Researcher: A lone tryptophan sits among charged helical residues at the site on our target, a hemerythrin-like domain-containing protein from Nocardia. The target sequence is: MTDRHHRNVVELLVLQHNRMRELLEEMLASVGQERRASFEEFVRWLAVHEATEAELMQGTAPGR

The binder is an antibody Fv, numbered sequentially along each chain rather than by an antibody scheme. It starts as: VH: QVQLVQSGAEVKKPGASVKVSCKASGYTFTSFVIHWVRQAPGQGLEWMGYINPVNGIGKYNEKFKGKATMTSDTSASTAYMELSSLRSDDTAVYYCARRSAYSGLAFAYWGQGTTVTVSS VL: DIVMTQSPSTLSASVGDRVTITCKASQSLFFALAWYQQKPGKAPKLLISDASSLQSGVPSRFSGSGSGTEFTLTISSLQPDDFATYFCQQDLLRPYTFGQGTKLEIK

In silico complex, binder last:
């Protein structure tokens, strides 16, 4: 994996972390429907994040 | 049902201030933040920030920090945005907006807009 | 700030045409992209969230596609009510930013 590819993947992970941090802030600062909506969105982004990490691990290691 | 109704148009001189209101109905006011978006004549849209009606804390686009002050009154189900030290380039339509309960963070509900004109 | 660039800036088309508007982002948005329609003197109207999710009450001739840094809004058969300005907006990170708009005009 090239240094440019590695930097690009790290940038994607950082963007996802920052999105999740903003969702946590909004969740802690809200109640009711907006809190639930922010939580559901956070869960979606957690799944995106785990999938991105899994794709990276497959691309950098042989096999699964 | 969800409805955001804004105060009427304002004409101001440079150096003055203006306070725009956004009255919410059709939902529990404290369950959502209220966002503010501006549109200068013939221009695109700019997100300005939001006010949290529960704790009274705003989050601002850095571009508008010091220019805009966002507040709310939960007893009146109303959000406010005050613009200070007005200049001619503050002339714009100002919208309040709220997110959907069900999909993403996109703005599903908008006020009708308040035109603020700053001229000498 | 994430820069959103739309193309074209102005599009002339006829009723019945298939039209496509493109939005490019300076960073990956993944799917965090919305499309709005705005008519003169009116507030924007949300059409599509999360790149491709059509909002309730929006005609099925509207569709969104793309991910990452490039997204498209498509109107499959243009109707008279569709002549308006269209904006994309990233909702990934604050400050949320909009494209400069695409004005869709009658040919």
């Amino acid at each position: 994996m090239t240094d440019r590819h590695h930097r690009n993947v790290v940038e994607l992970l950082v963007l996802q972390h920052n999105r999740m941090r903003e969702l946590l802030e909004e969740m802690l600062a809200s109640v009711g429907q907006e809190r639930r909506a922010s939580f559901e969105e956070f869960v979606r982004w957690l799944a995106v994040h785990e999938a991105t990490e899994a794709e990276l691990m497959q691309g950098t290691a042989p096999g699964r | 049902q969800v409805q955001l109704v804004q105060s009427g148009a304002e004409v101001k001189k440079p150096g003055a201030s203006v306070k725009v209101s956004c009255k919410a109905s059709g939902y529990t006011f404290t369950s959502f933040v209220i966002h503010w978006v501006r549109q200068a004549p013939g221009q695109g849209l700019e997100w300005m920030g939001y006010i949290n009606p529960v704790n009274g804390i705003g989050k601002y686009n850095e571009k508008f920090k010091g220019k805009a002050t966002m507040t709310s009154d939960t007893s009146a189900s109303t959000a406010y945005m005050e613009l200070s030290s007005l200049r001619s380039d503050d002339t714009a339509v100002y919208y309040c907006a709220r997110r959907s309960a069900y999909s993403g963070l996109a703005f599903a509900y908008w006020g009708q807009g308040t035109t603020v004109t700053v001229s000498s | 700030d994430i820069v959103m660039t739309q193309s074209p800036s102005t599009l002339s088309a006829s009723v019945g045409d298939r039209v496509t508007i493109t939005c490019k982002a300076s960073q990956s948005l993944f799917f965090a992209l919305a499309w709005y329609q705005q008519k003169p003197g009116k507030a924007p109207k949300l059409l599509i969230s999360d790149a491709s999710s059509l909002q309730s009450g929006v005609p099925s001739r509207f569709s969104g596609s793309g991910s990452g840094t490039e997204f498209t809004l498509t109107i499959s058969s243009l109707q008279p009510d569709d002549f308006a300005t269209y904006f994309c907006q990233q909702d990934l990170l604050r400050p949320y930013t909009f494209g400069q708009g695409t004005k869709l005009e009658i040919k």

Modeller: Every structure and outcome here is computed, and none is measured. Initially, the light chain covers that tryptophan, target W45, and the helix around target R19, while the heavy chain meets the stretch from target A29 to E34.

Researcher: So if I introduce heavy-chain V54→N, does binding go down?

Modeller: No, predicted binding goes up greatly, and this variant becomes the incumbent, our running best. Valine only grazes target A29 and V31. Asparagine hydrogen-bonds to the A29 backbone and rests against V31, suggesting that this loop edge suits a small polar partner.

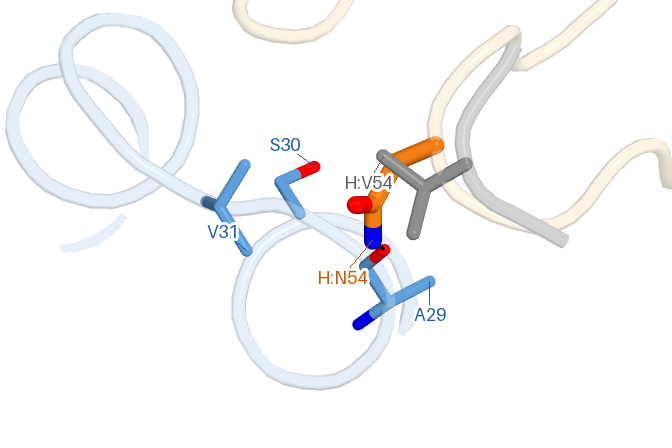
Heavy-chain V54→N, with the old side chain gray, the new one orange, and target A29, S30 and V31 blue. The close-ups each come from a single predicted structure, whose polar contacts are dashed; the text follows the consensus of the predictions, so the two can differ.

Researcher: Could you tell me whether heavy-chain S31→D with light-chain R94→L improves affinity?

Modeller: No, predicted affinity drops sharply, and no reliable pose emerges. In the incumbent, the serine shares a backbone hydrogen bond with target E34, and the arginine forms salt bridges with target E25 and E26. Losing that charge pairing is a plausible cause, but this trial cannot separate the edits.

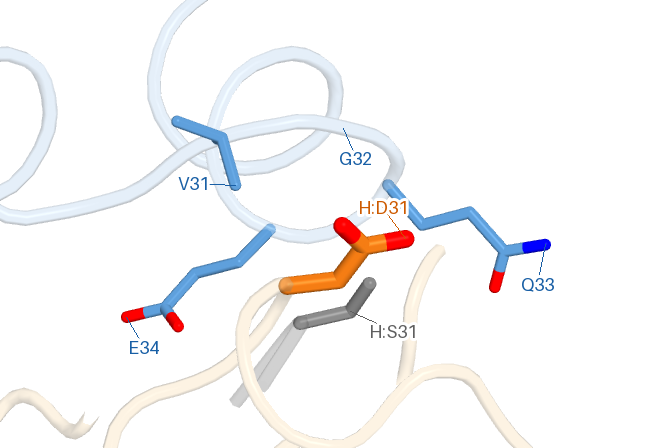
Heavy-chain S31→D beside target V31, G32, Q33 and E34.

Researcher: How does heavy-chain F32→Y with light-chain R94→L fare against the incumbent?

Modeller: It fares far worse in the prediction, again without a trustworthy pose. The original phenylalanine lies against target Q33 and E34. Suspicion falls on the repeated arginine edit, leaving tyrosine's own effect unknown.

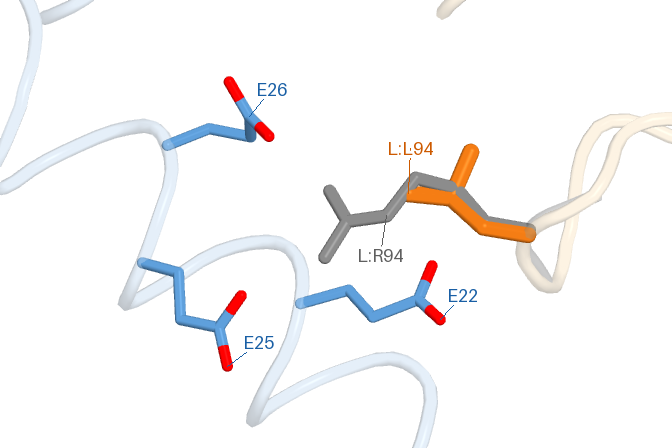
Light-chain R94→L, laid onto the earlier design's pose, with target E22, E25 and E26.

Researcher: What happens to binding when the binder carries heavy-chain S31→E and Y102→D?

Modeller: Modelled binding probably improves, and both edits join the incumbent. Glutamate keeps serine's backbone bond to target E34, adds packing against target V31 and G32, and hydrogen-bonds to both backbone and side chain of target Q33. Heavy-chain position 102 has no stable contact before or after. Glutamate's reach offers an explanation, though neither edit is isolated.

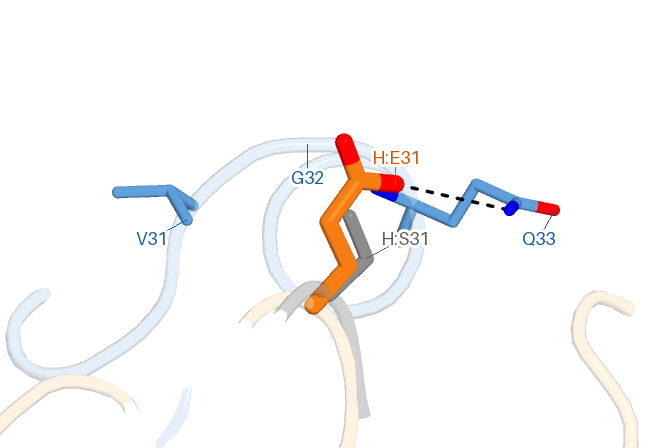
Heavy-chain S31→E beside target V31, G32 and Q33.

Researcher: What does heavy-chain L105→I with light-chain F30→Y do to binding?

Modeller: It greatly weakens predicted binding. Leucine rests on target R19, which isoleucine hardly reaches. Phenylalanine spans target L12, L15, Q16 and W45, whereas tyrosine meets only W45 and V48. Its hydroxyl may suit that largely nonpolar patch poorly, but either edit could be responsible.

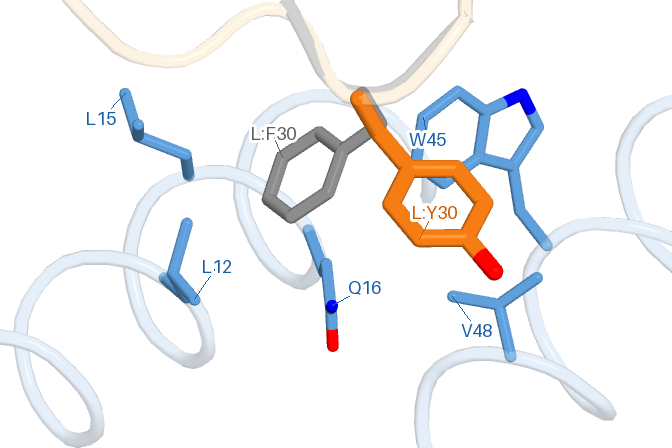
Light-chain F30→Y with target L12, L15, Q16, W45 and V48.

Researcher: If I introduce heavy-chain F32→H, does binding go down?

Modeller: No, predicted binding holds steady, so the incumbent stays. Histidine retains the contact with target Q33 but gives up E34, while heavy-chain R99 gains a salt bridge to that glutamate. Another flat ring seems an adequate substitute.

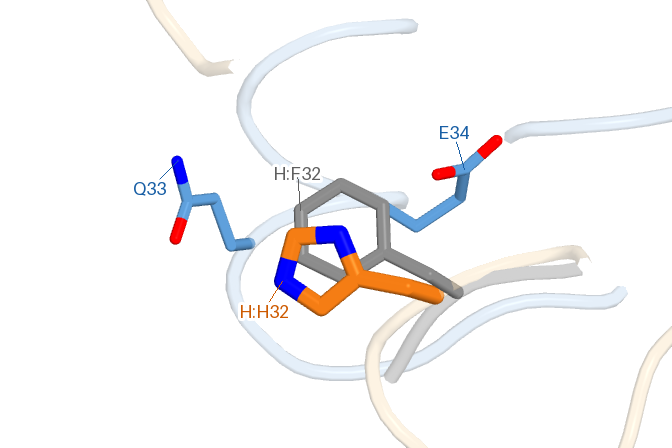
Heavy-chain F32→H beside target Q33 and E34.

Researcher: Does heavy-chain E31→D with light-chain D91→Y improve affinity?

Modeller: No, computed affinity drops. The shorter aspartate loses glutamate's hydrogen bonds to target Q33 and its contact with target V31. With tyrosine, light-chain position 91 loses its backbone hydrogen bond to target R19. Either loss could matter.

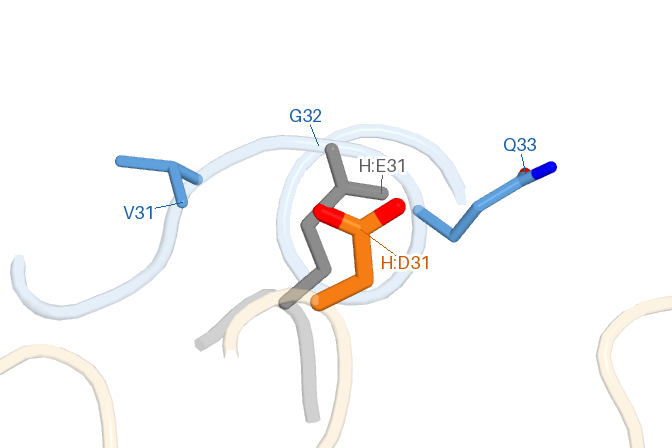
Heavy-chain E31→D beside target V31, G32 and Q33.

Researcher: How does the variant with light-chain F30→V and F31→D compare with the incumbent?

Modeller: It is predicted to fare worse. Valine touches target W45 and V48 but leaves L12, L15 and Q16. Aspartate exchanges the second ring's packing on target R44, W45 and V48 for a salt bridge to R44. That charge pair apparently cannot make up for removing both rings.

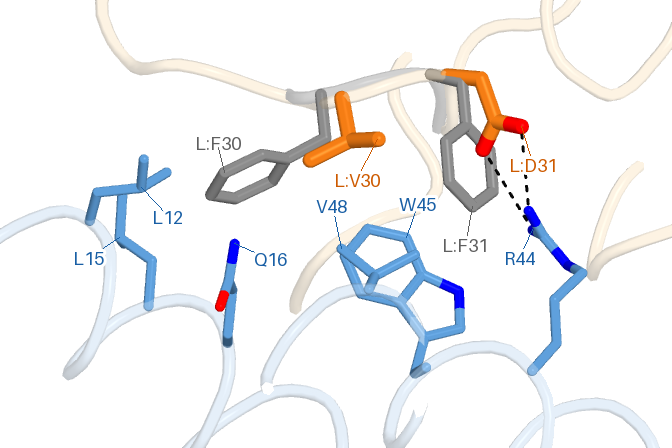
Light-chain F30→V and F31→D with target L12, L15, Q16, R44, W45 and V48.

Researcher: What happens when the binder carries heavy-chain N52→D?

Modeller: Modelled binding probably deteriorates, and by a lot. Asparagine hydrogen-bonds to the backbone of target A29, which aspartate merely brushes, and heavy-chain E31 also loses its bonds to target Q33. An amide can donate a hydrogen bond to a backbone carbonyl and a carboxylate cannot, which may explain the difference.

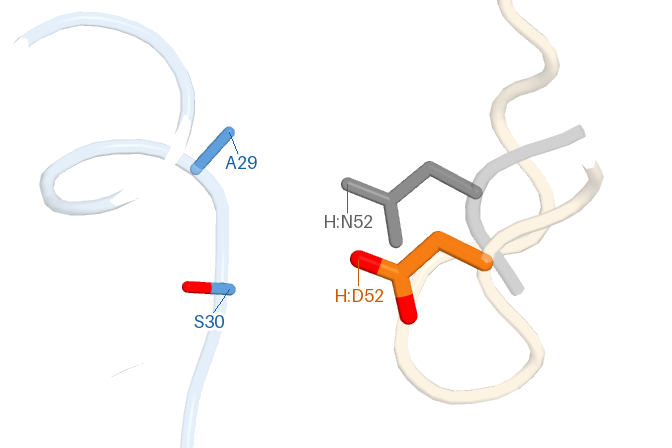
Heavy-chain N52→D beside target A29 and S30.

Researcher: What does light-chain R94→L alone do to binding?

Modeller: It severely weakens predicted binding, leaving no dependable pose. Arginine lies against target E22 and pairs with E25 and E26, an acidic cluster whose charge leucine cannot complement. This edit could account for both earlier trials containing it, though that does not show their other edits to be harmless.

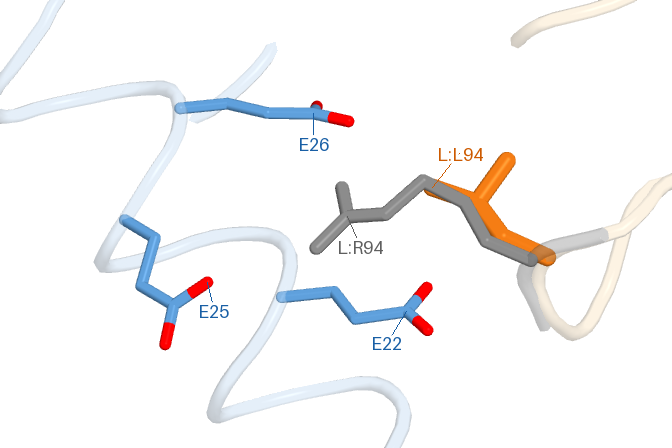
Light-chain R94→L with target E22, E25 and E26.

Researcher: And if I introduce heavy-chain F32→R, does binding go down?

Modeller: Yes, predicted binding drops steeply. The ring against target Q33 and E34 is gone, and the new pose is too uncertain to interpret. A nearby glutamate is apparently not enough to make a long, positive side chain fit.

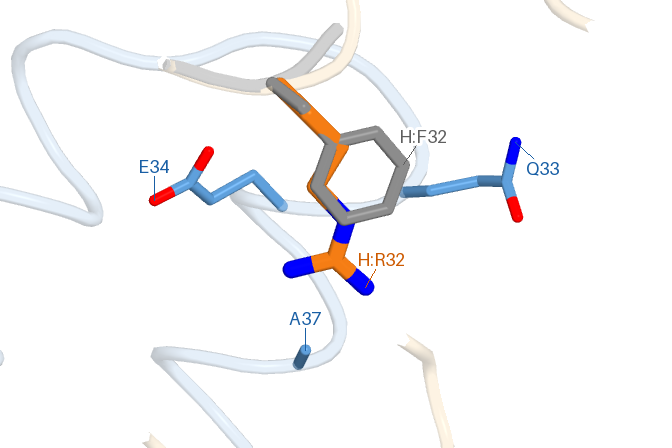
Heavy-chain F32→R, laid onto the earlier design's pose, with target Q33, E34 and A37.

Researcher: Can you tell me whether light-chain F30→M improves affinity?

Modeller: No, expected affinity is steady, and the incumbent keeps phenylalanine. Methionine still reaches target L12, Q16 and W45, though not L15. This suggests that nonpolar reach matters more here than aromaticity.

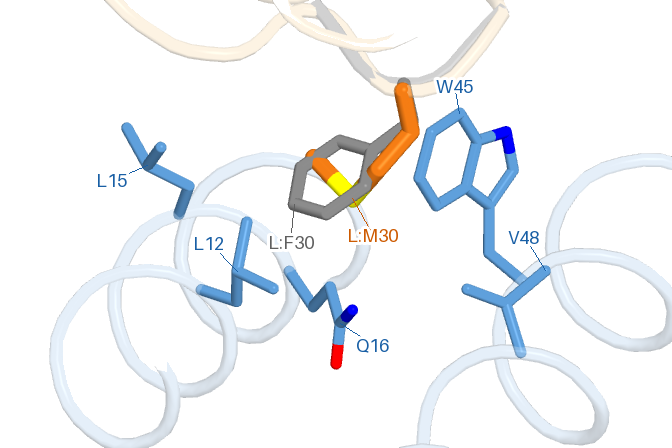
Light-chain F30→M with target L12, L15, Q16, W45 and V48.

Researcher: Briefly, how does heavy-chain L105→S fare against the incumbent?

Modeller: It fares better in the prediction and is carried forward. Serine gives up leucine's contact with target R19 and has no lasting contact of its own. However, heavy-chain A101 now meets target Q33, and heavy-chain S103 meets target A37 and E40. The benefit may be indirect, with a smaller residue letting the loop settle.

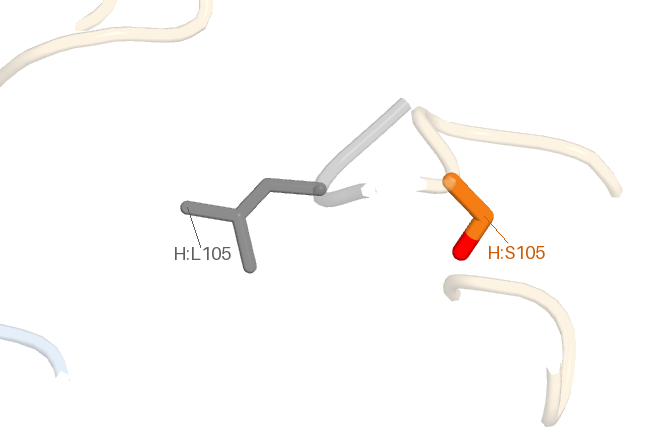
Heavy-chain L105→S, with the old binder laid onto the new pose.

Researcher: What happens to binding with light-chain L92→I?

Modeller: Computed binding probably deteriorates. Both residues sit against target R19 and W45, but isoleucine loses the backbone hydrogen bond to R19. Branching closer to the main chain may disturb that bond's geometry.

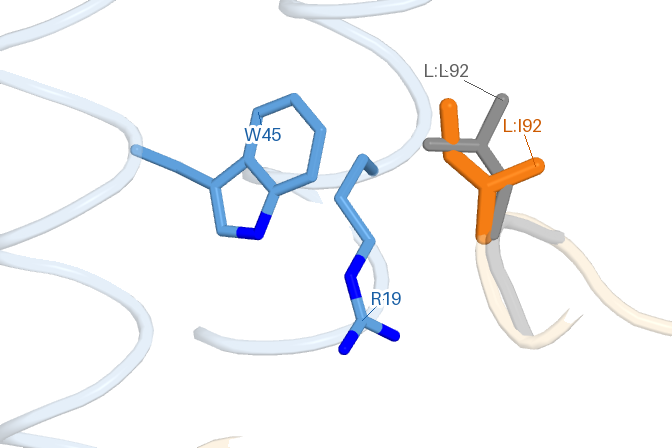
Light-chain L92→I beside target R19 and W45.

Researcher: What does heavy-chain V33→L do to binding?

Modeller: Nothing notable; predicted binding holds steady, and valine stays. Leucine loses the backbone hydrogen bond to target E34 but keeps touching it and also reaches target E26, which gains a hydrogen bond from heavy-chain Y50. The gains and losses seem to cancel.

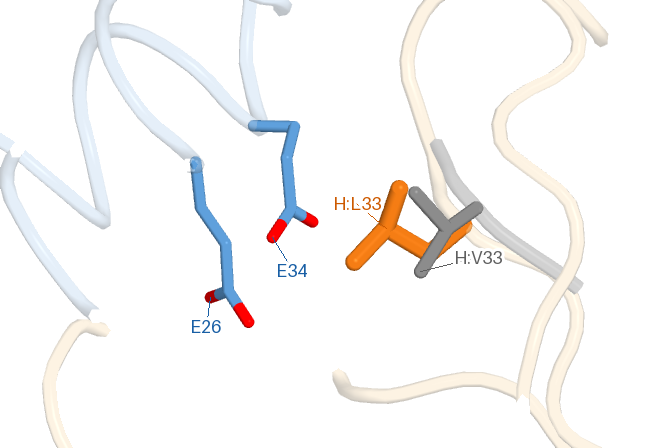
Heavy-chain V33→L beside target E26 and E34.

Researcher: If I introduce heavy-chain N52→Y and N54→K, does binding go down?

Modeller: Yes, modelled binding drops a long way, and the pose shifts. Both asparagines hydrogen-bond to the backbone of target A29, while neither replacement holds any consistent contact. Larger side chains may not fit this loop edge, although their separate effects are unknown.

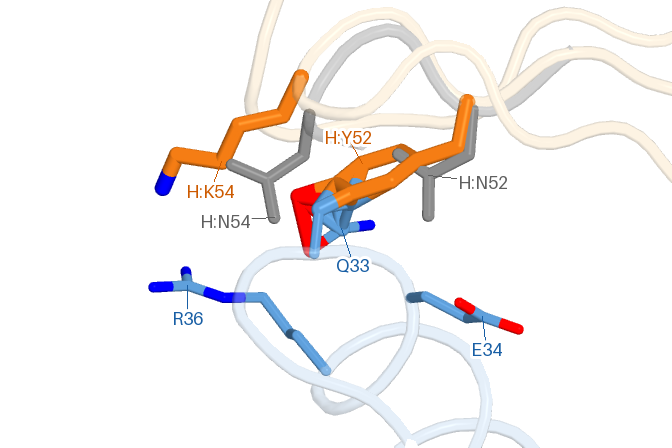
Heavy-chain N52→Y and N54→K, with the old binder laid onto the new pose, near target Q33, E34 and R36.

Researcher: Does light-chain L93→K improve affinity?

Modeller: No, predicted affinity drops sharply. Leucine nestles against target N18, R19 and E22, whereas lysine only skims N18 and E22. Even charged residues offer nonpolar stems for packing, which leucine may use better, and target R19 may also repel lysine.

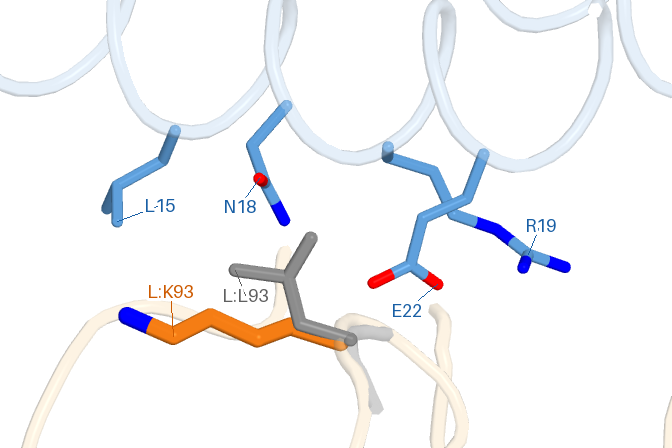
Light-chain L93→K with target L15, N18, R19 and E22.

Researcher: How does heavy-chain S103→G with light-chain D50→A fare?

Modeller: It is predicted to fare worse. Glycine largely loses serine's contacts with target A37, E40 and E41, and heavy-chain G104 loses its backbone bond to target E41. Alanine removes a like charge near that glutamate, but also the salt bridge to target R44. Any relief seems outweighed by the combined losses.

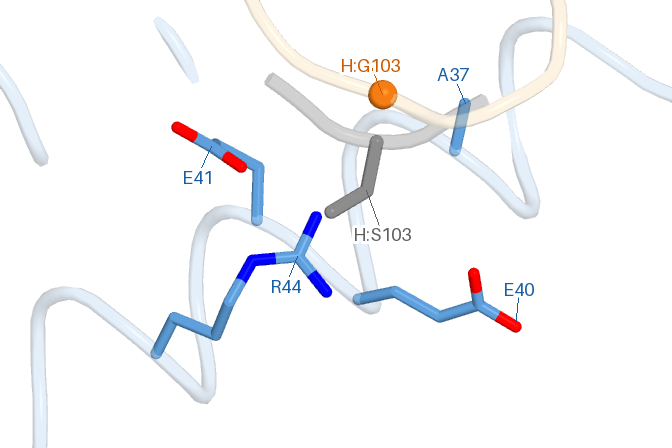
Heavy-chain S103→G with target A37, E40, E41 and R44.

Researcher: Which design ranks highest overall?

Modeller: The one with heavy-chain S31→E, V54→N, Y102→D and L105→S, and an unchanged light chain. It is predicted to bind far better than the start, with a confidently modelled interface. Its sequence is: VH: QVQLVQSGAEVKKPGASVKVSCKASGYTFTEFVIHWVRQAPGQGLEWMGYINPNNGIGKYNEKFKGKATMTSDTSASTAYMELSSLRSDDTAVYYCARRSADSGSAFAYWGQGTTVTVSS VL: DIVMTQSPSTLSASVGDRVTITCKASQSLFFALAWYQQKPGKAPKLLISDASSLQSGVPSRFSGSGSGTEFTLTISSLQPDDFATYFCQQDLLRPYTFGQGTKLEIK

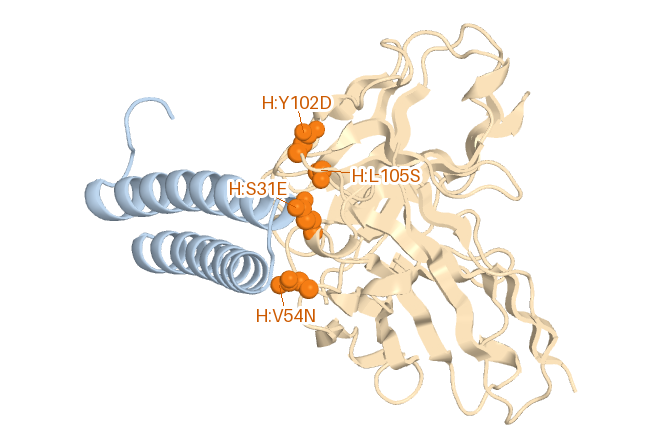
The whole final complex, with the target pale blue, the binder pale orange, and side chains differing from the start as orange spheres.

Researcher: What does this target want from a binder?

Modeller: On the light chain, the predictions favor positive R94 facing the target's acidic cluster, and leucines at 92 and 93 around target R19. They favor large nonpolar residues over target W45, with phenylalanine or methionine at light-chain 30. Support for keeping light-chain F31, D50 and D91 comes only from paired edits.

On the heavy chain, they favor asparagines at 52 and 54 for the backbone of target A29, a phenylalanine or histidine ring at 32, valine or leucine at 33, and a small serine at 105. Paired edits also point to heavy-chain E31 reaching target Q33 and heavy-chain S103 lying against the helix.

They disfavor removing the charge at light-chain 94, or adding lysine at light-chain 93 or arginine at heavy-chain 32. Even close substitutes, such as heavy-chain N52→D and light-chain L92→I, are best avoided here, probably because each gives up a hydrogen bond involving the backbone.